# Reviewing a minibinder against a response regulator

A methionine on a helix of the target, a response regulator, offers its flexible, nonpolar side chain to a 69-residue minibinder. Acidic residues follow it along that helix, and a loop leading into another helix completes the site. All structures and binding outcomes here come from a computer model's assessment of the interface, not from measurement.

Target sequence: MNHATAHARILLVEDNDAIRLMTTDILSDEGYTVVAAEDAEVALQQLQNLPVFDLLLSDICLPGMNGRDLADNARVLYPSLPIVFMTGFAGAASARKDFLASGMRLLTKPFTLRDLLDTVRTSL

Starting binder: QIFSDEAVELFRRLFRAYRRRMEGISLVPLVEGMEKILEKFLENGEPPTEEEGREFLEKFLEEQKRKQQ

A model of the two together, with the target as the first chain:
């Protein structure tokens, strides 16, 4: 079955070069268009460009502006933008109630390739 | 930086071939395993052959299965 989201545009925000490259390759192999940013400042620049994104996939711990602040800024521009945070266990515990209420999702580290792909697919 | 395009493309092909076996592996160990493989070939100054890449991936996948038992 051809999903309408097969060509979705994903903004990936990840400061670790190897994780950013591998995640980009994995998602691109699934058919997504991935634009990768190494920090929140680059990500905010990308969010202002066309075409718009269908998903923001971001590490919550970023240098400078953290991922939560990035998401808040993204939601000013795109109030319904689906957002998935990749987060460590301690950050997930402190954030879970707020994320559920705001329609944001968490992908708790450590996560498998399957967890990543399932979470992205079901968030679109 | 000093990594050849040929070696990168070889490992991408191998990742696609082994994708199903990798789906249960956590992303960070997978990234670390790939970095170790790439570092080994960078130390040798030679791109890996396809057989060398397969041998490394098979050993890596077996090691990950053992750790998850």
């Amino acid at each position: 079955m051809n999903h309408a989201t097969a060509h979705a545009r994903i903004l990936l925000v990840e400061d670790n070069d190897a994780i950013r490259l591998m995640t980009t390759d994995i998602l691109s192999d699934e058919g997504y268009t991935v634009v990768a940013a190494e920090d929140a400042e680059v990500a905010l620049q990308q969010l202002q460009n066309l075409p718009v994104f269908d998903l923001l996939l971001s590490d919550i711990c970023l240098p400078g502006m953290n991922g939560r602040d990035l998401a808040d800024n993204a939601r000013v521009l795109y109030p319904s933008l689906p957002i998935v945070f990749m987060t460590g266990f301690a950050g997930a515990a402190s954030a879970r109630k707020d994320f559920l209420a705001s329609g944001m999702r968490l992908l708790t580290k450590p996560f498998t390739l399957r967890d990543l792909l399932d979470t992205v697919r079901t968030s679109l | 930086q000093i990594f050849s395009d040929e070696a990168v493309e070889l490992f991408r092909r191998l990742f696609r071939a082994y994708r199903r076996r990798m789906e249960g592996i956590s992303l960070v160990p997978l990234v670390e395993g790939m970095e170790k493989i790439l570092e080994k070939f960078l130390e040798n100054g030679e791109p890996p052959t396809e057989e060398e890449g397969r041998e490394f991936l098979e050993k890596f996948l077996e090691e990950q299965k053992r750790k998850q038992q």

On the binder's first helix, F15 rests against that methionine, target M22, while R12, R16 and R19 form salt bridges along the target's acidic stretch of D25, D29 and E30. The backbones of binder E23, I25 and L27 hydrogen-bond to those of target R114, L113 and F111, respectively. On the binder's second helix, L30, V31, M34 and E35 together cover target A18, I19, M22 and L113.

Each trial mutates the reference, the best design so far, and is compared with it. The starting binder is the first reference.

## Trial 1: R19W

R19W ranks lower, so the reference stands. The binder's arginine pairs with target D29 and E30, whereas the tryptophan variant cannot be placed with confidence. A bulky, neutral ring is probably a poor substitute for a positive charge beside these carboxylates.

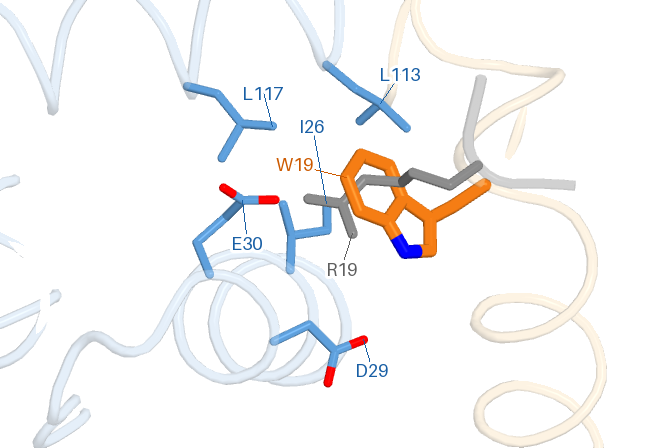
R19W near target I26, D29 and E30, with the old side chain gray, the new one orange and target residues blue. The close-ups each come from a single predicted structure, whose polar contacts are dashed; the text counts only contacts that most of the models share.

## Trial 2: R12F

The calculation favors R12F, which enters the reference. This first-helix position trades a salt bridge with target D25 for packing against L21, M22 and D25. Binder R16 picks up a bridge to D25, while binder L30 loses contact with M22. The ring plausibly helps by covering nonpolar surface while a neighbor takes over the charge pairing.

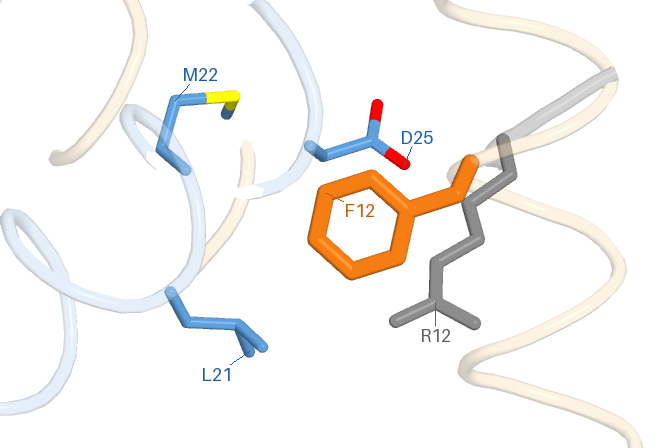
R12F beside target L21, M22 and D25.

## Trial 3: F12A + R16K

F12A + R16K ranks far lower and is dropped. Alanine removes the ring lying on target L21 and M22, and lysine alters the side chain bridging target D25 and D29. No reliable arrangement emerges for the variant, and the loss cannot be divided between the mutations.

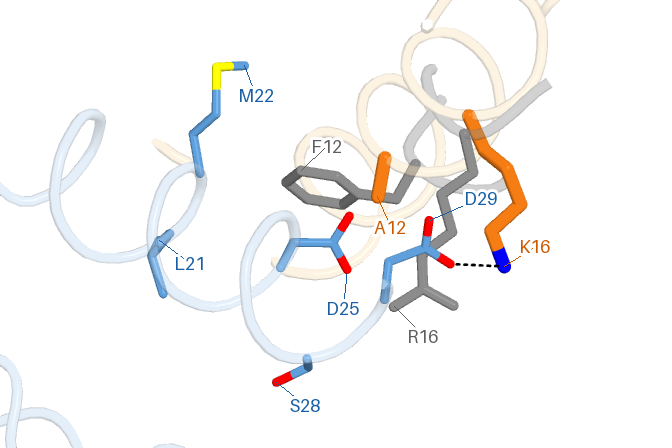
F12A + R16K with target L21, M22, D25 and D29.

## Trial 4: F12K

F12K is disfavored, and phenylalanine stays. Lysine could in principle pair with target D25, but its placement is uncertain. The likely cost is losing the broad aromatic face that covers target L21 and M22.

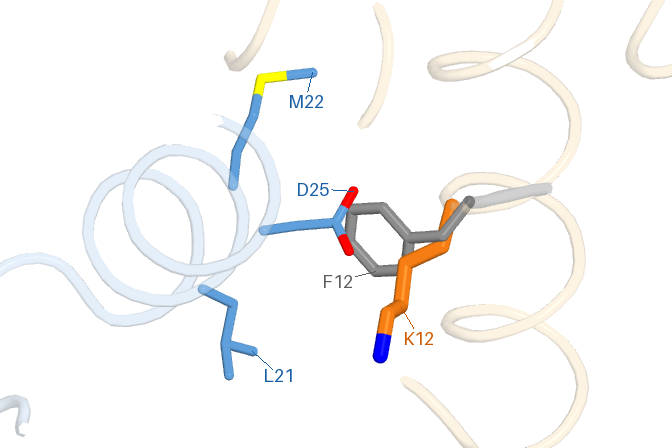
F12K next to target L21, M22 and D25.

## Trial 5: L14V + E23L

L14V + E23L ranks higher, and both mutations carry forward. Binder position 14 has no stable target contact before or after. In the binder's loop, L23 gives up glutamate's salt bridge to target R114 but keeps the backbone hydrogen bond and packing there. Binder R19 gains packing against target D29, and binder L27 against target L113. A closer fit may explain the gain, though neither mutation can be credited alone.

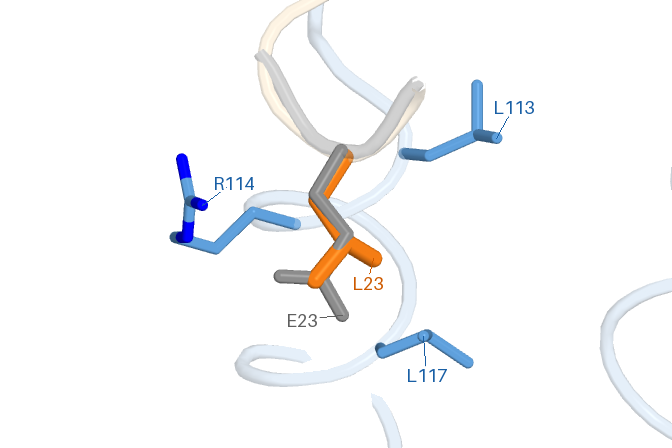
E23L alongside target L113, R114 and L117.

## Trial 6: F12R

The reversion F12R ranks lower and is not kept. Arginine restores the salt bridge to target D25 but gives up contact with L21 and M22. Target A18 also loses binder M34 and gains binder F3. Nonpolar coverage appears to be worth more than an ion pair at position 12.

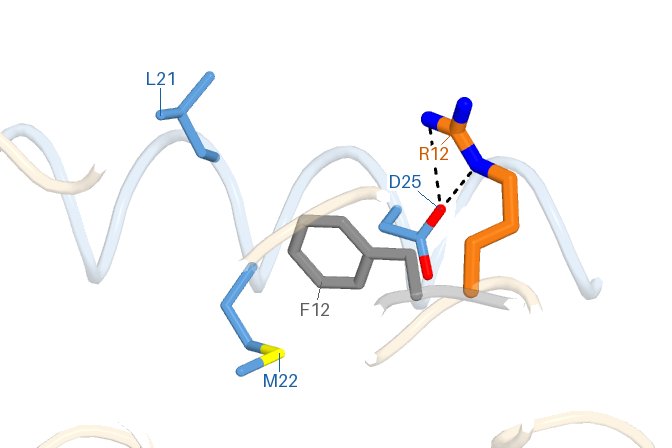
F12R with target L21, M22 and D25.

## Trial 7: E35K

E35K ranks about level with the reference, which is retained. Either side chain on the binder's second helix leans against target A18 without forming a salt bridge. That contact seems indifferent to the sign of the charge.

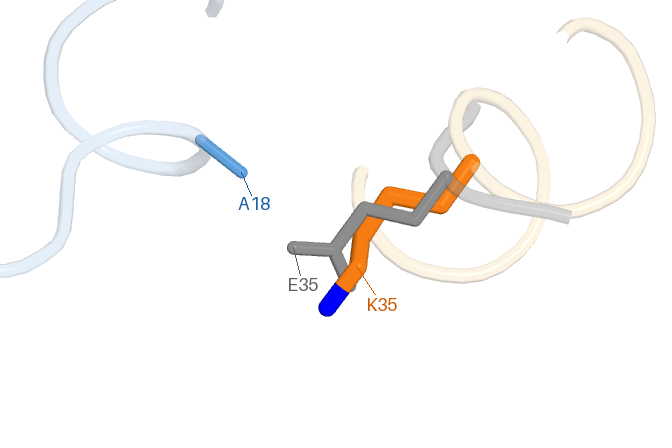
E35K beside target A18.

## Trial 8: Q1L + L27V

The calculation strongly disfavors Q1L + L27V, and neither is adopted. Binder Q1 only grazes target D17, whereas L27, early in the second helix, nestles against target M22, F111 and L113. The shorter, beta-branched valine is the likelier cause, but it is not tested alone and the variant's geometry is unresolved.

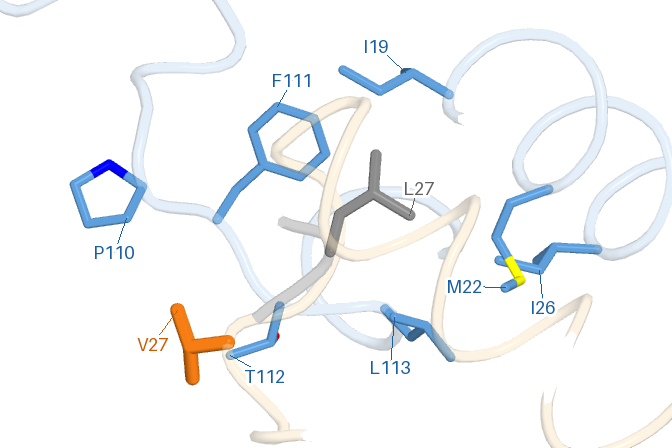
L27V, overlaid on the reference pose, among target M22, F111 and L113.

## Trial 9: F12I + M34N

F12I + M34N ranks far below the reference and is discarded. Both original side chains touch target M22, from different binder helices. Removing the ring while making position 34 polar may strip that methionine of cover, although no dependable complex confirms this or separates the effects.

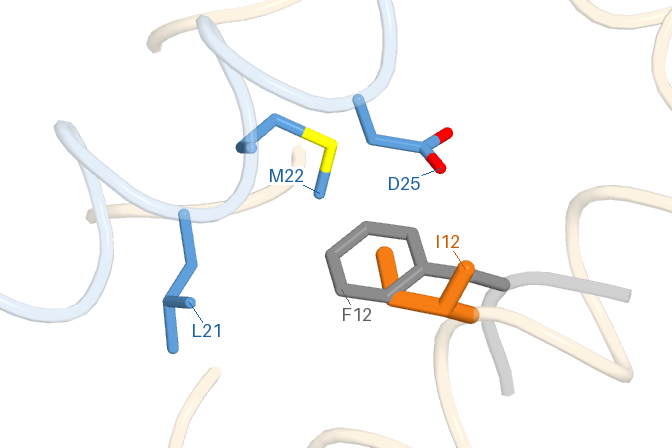
F12I, superimposed on the reference pose, near target L21, M22 and D25.

## Trial 10: S4D + R19K

S4D + R19K is favored and becomes the reference. Binder K19 preserves the salt bridges to target D29 and E30 and the hydrogen bond to the I26 backbone, while some of its packing shifts from D29 to I26. Binder position 4 makes no lasting target contact as either residue. Lysine may fit better, or aspartate may stabilize the start of the first helix; the pair leaves this open.

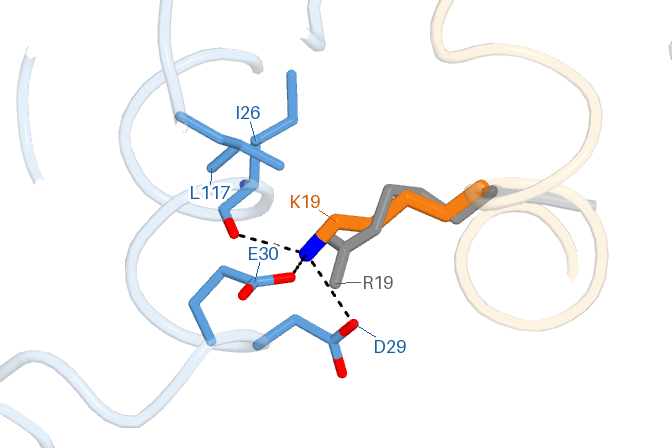
R19K facing target I26, D29 and E30.

## Trial 11: L23H

L23H ranks lower, so leucine remains. Histidine retains the loop's backbone bond and packing with target R114, and adds a backbone hydrogen bond to target T112 and contact with L117. These added contacts do not explain the decline.

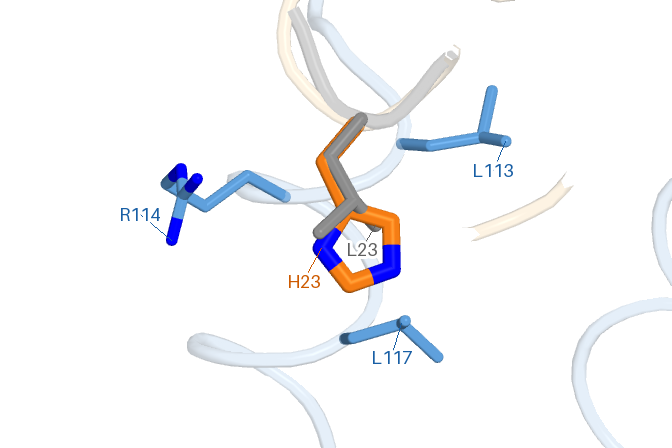
L23H near target L113, R114 and L117.

## Trial 12: Q1S + I25W

Q1S + I25W is disfavored and set aside. The binder's terminus loses its faint touch on target D17, and W25 keeps the loop's backbone bond to target L113. The large ring finds no new target contact, but the interface offers no clear reason for the drop.

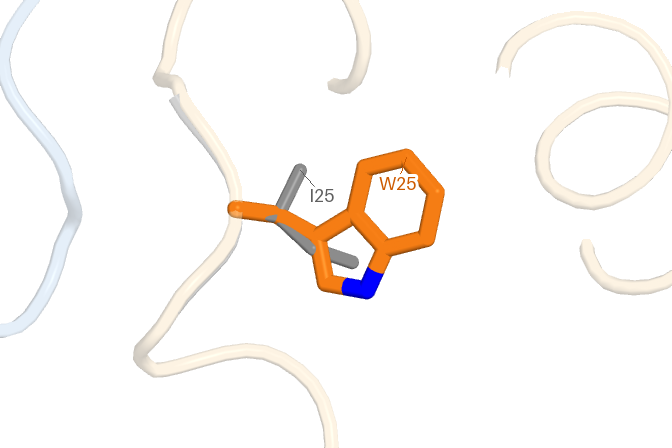
I25W, with no target residue close enough to draw.

## Trial 13: R16Y

With R16Y the design ranks far lower, and arginine is retained. Tyrosine hydrogen-bonds to target D25 and to the backbone of D25 and I26, but cannot supply the salt bridge. Nearby, binder F15 shifts from target M22 to L113, binder V8 reaches target L21, and binder K19 loses its bond to I26 and packing against E30. The new contacts apparently cannot repay the lost charge and disturbed neighbors.

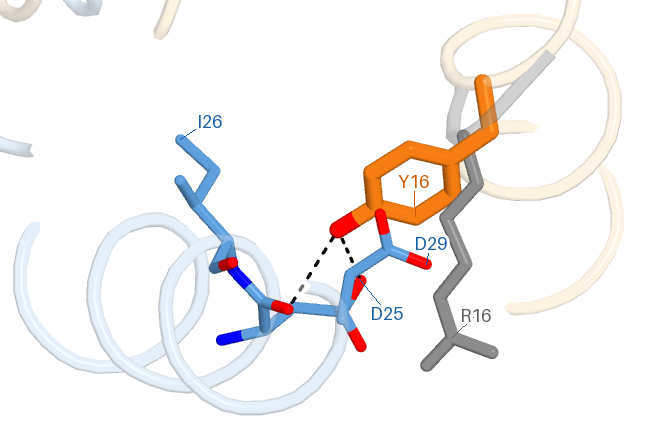
R16Y against target D25, I26 and D29.

## Trial 14: F12T

F12T is strongly disfavored, leaving the reference unchanged. Threonine touches target D25 but not L21 or M22. Binder F11 also loses target M22, and binder M34 loses A18, although binder R16 gains a bridge to D29. A small polar residue seems unable to fill the ring's place.

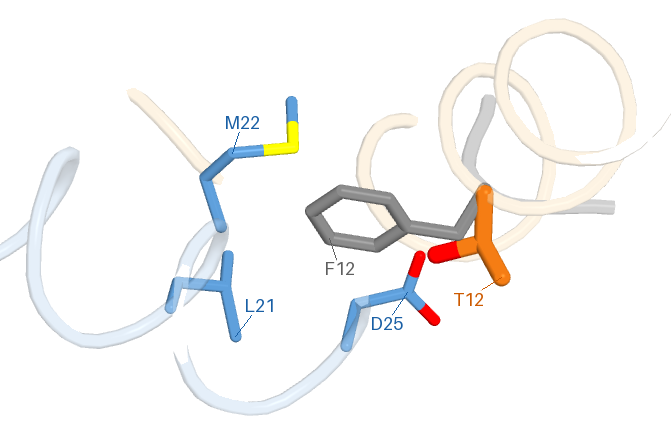
F12T beside target L21, M22 and D25.

## Trial 15: K19L

K19L ranks far lower and is rejected. Leucine can reproduce neither lysine's salt bridges to target D29 and E30 nor its hydrogen bond to I26, and the variant has no trustworthy placement. Together with R19W, this suggests that binder position 19 needs a positive charge.

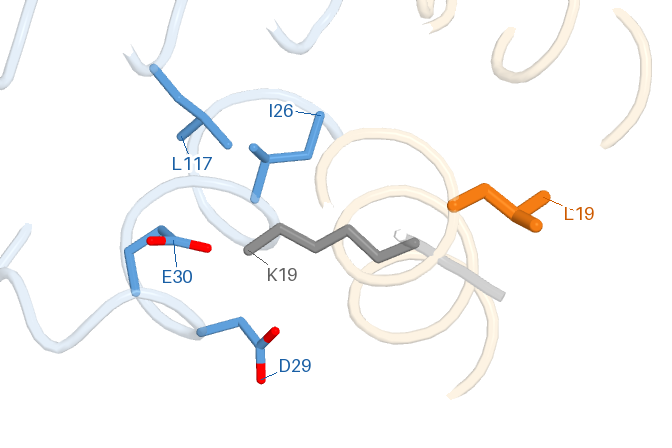
K19L, laid onto the reference pose, near target I26, D29 and E30.

## Trial 16: F15H + L23Y

F15H + L23Y is heavily disfavored, and neither carries forward. Binder H15 holds target M22 but loses I26, while Y23 keeps the R114 contacts and reaches target L117. Binder Q1 settles against target D17, but binder K19 loses its bond to I26 and M34 its contact with A18. A smaller, more polar ring at position 15 may be costly, though tyrosine could contribute too.

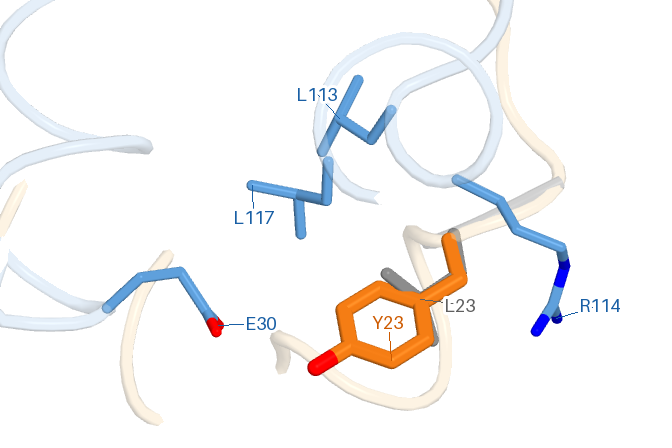
L23Y among target E30, L113, R114 and L117.

## Trial 17: L23E + L27T

The calculation ranks L23E + L27T far lower, so both leucines stay. In the reference, binder L23 lies against target R114, and L27 against F111 and L113; the variant's contacts are uncertain. Earlier references accommodate E23, so suspicion falls on the short, polar threonine, without isolating it.

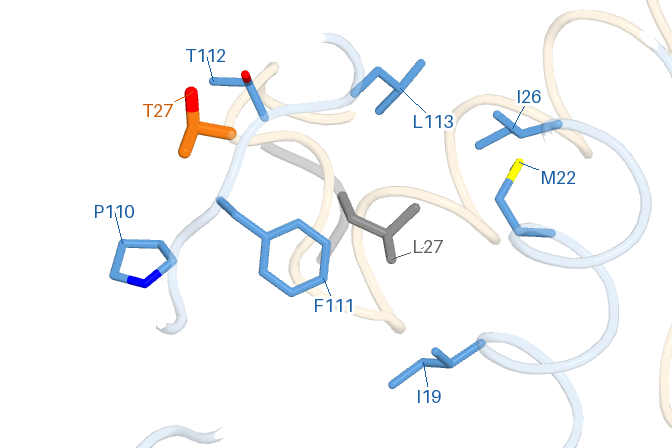
L27T, overlaid on the reference pose, with target M22, F111 and L113.

## Trial 18: L30I

L30I ranks higher and joins the reference. Both isomers touch target M22 and L113 from the binder's second helix, so the contacts alone do not account for the gain. Branching closer to the backbone may improve the local fit.

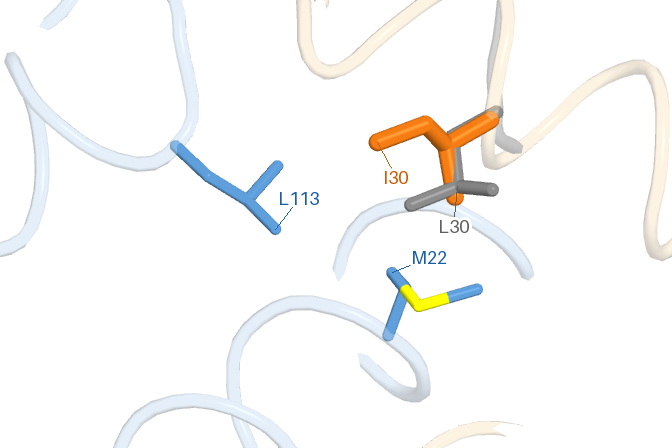
L30I next to target M22 and L113.

## Trial 19: F12R

Made in the updated reference, F12R is strongly disfavored and is not adopted. Arginine again exchanges packing against target L21 and M22 for a salt bridge to D25. Binder R16 gains a bridge to target D29, but binder K19 loses packing against I26 and M34 against A18. As in trial 6, extra charge pairing does not appear to offset lost nonpolar contact.

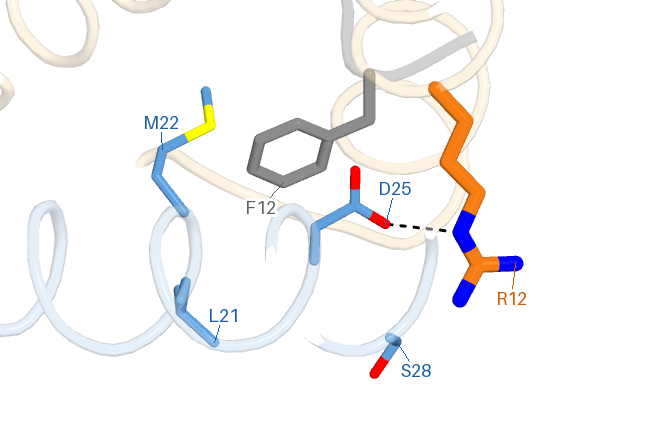
F12R near target L21, M22, D25 and S28.

## The resulting design

The best design comes from trial 18 and carries S4D + R12F + L14V + R19K + E23L + L30I. It ranks far higher than the starting binder, and its interface is predicted with confidence.

Final binder: QIFDDEAVELFFRVFRAYKRRMLGISLVPIVEGMEKILEKFLENGEPPTEEEGREFLEKFLEEQKRKQQ

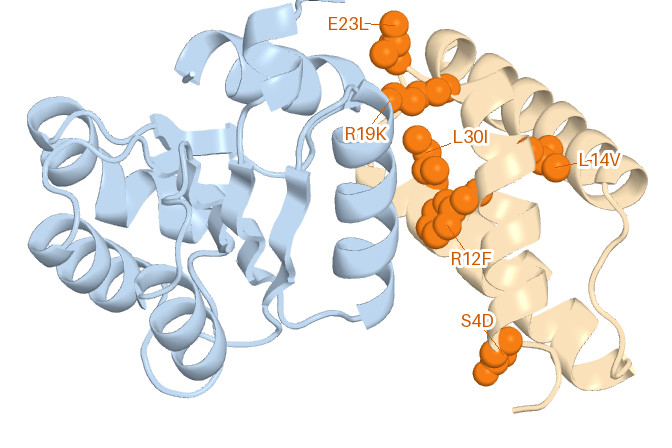
The final complex, with the target pale blue, the binder pale orange and side chains that differ from the start as orange spheres.

## What this target wants from a binder

The predictions favor a nonpolar enclosure around target M22, built from binder F11, F12 and F15 on one helix and I30, V31 and M34 on the other. The evidence is firmest at position 12, where phenylalanine outranks arginine, lysine and threonine. At position 30, isoleucine is preferred to leucine.

Along target D25, D29 and E30, the calculation favors long, positive side chains at binder positions 16 and 19, here arginine and lysine. Every uncharged replacement tried there ranks lower.

At target F111 through R114, the modelled interface uses backbone hydrogen bonds from binder positions 23, 25 and 27. Leucine, isoleucine and leucine are the best-supported choices, although the evidence at 25 and 27 comes only from paired mutations. Binder position 35 tolerates either charge.

The predictions argue against shrinking the side chains around target M22 or making them polar, against removing positive charge at binder positions 16 and 19, and against giving up the ring at position 12 for a salt bridge.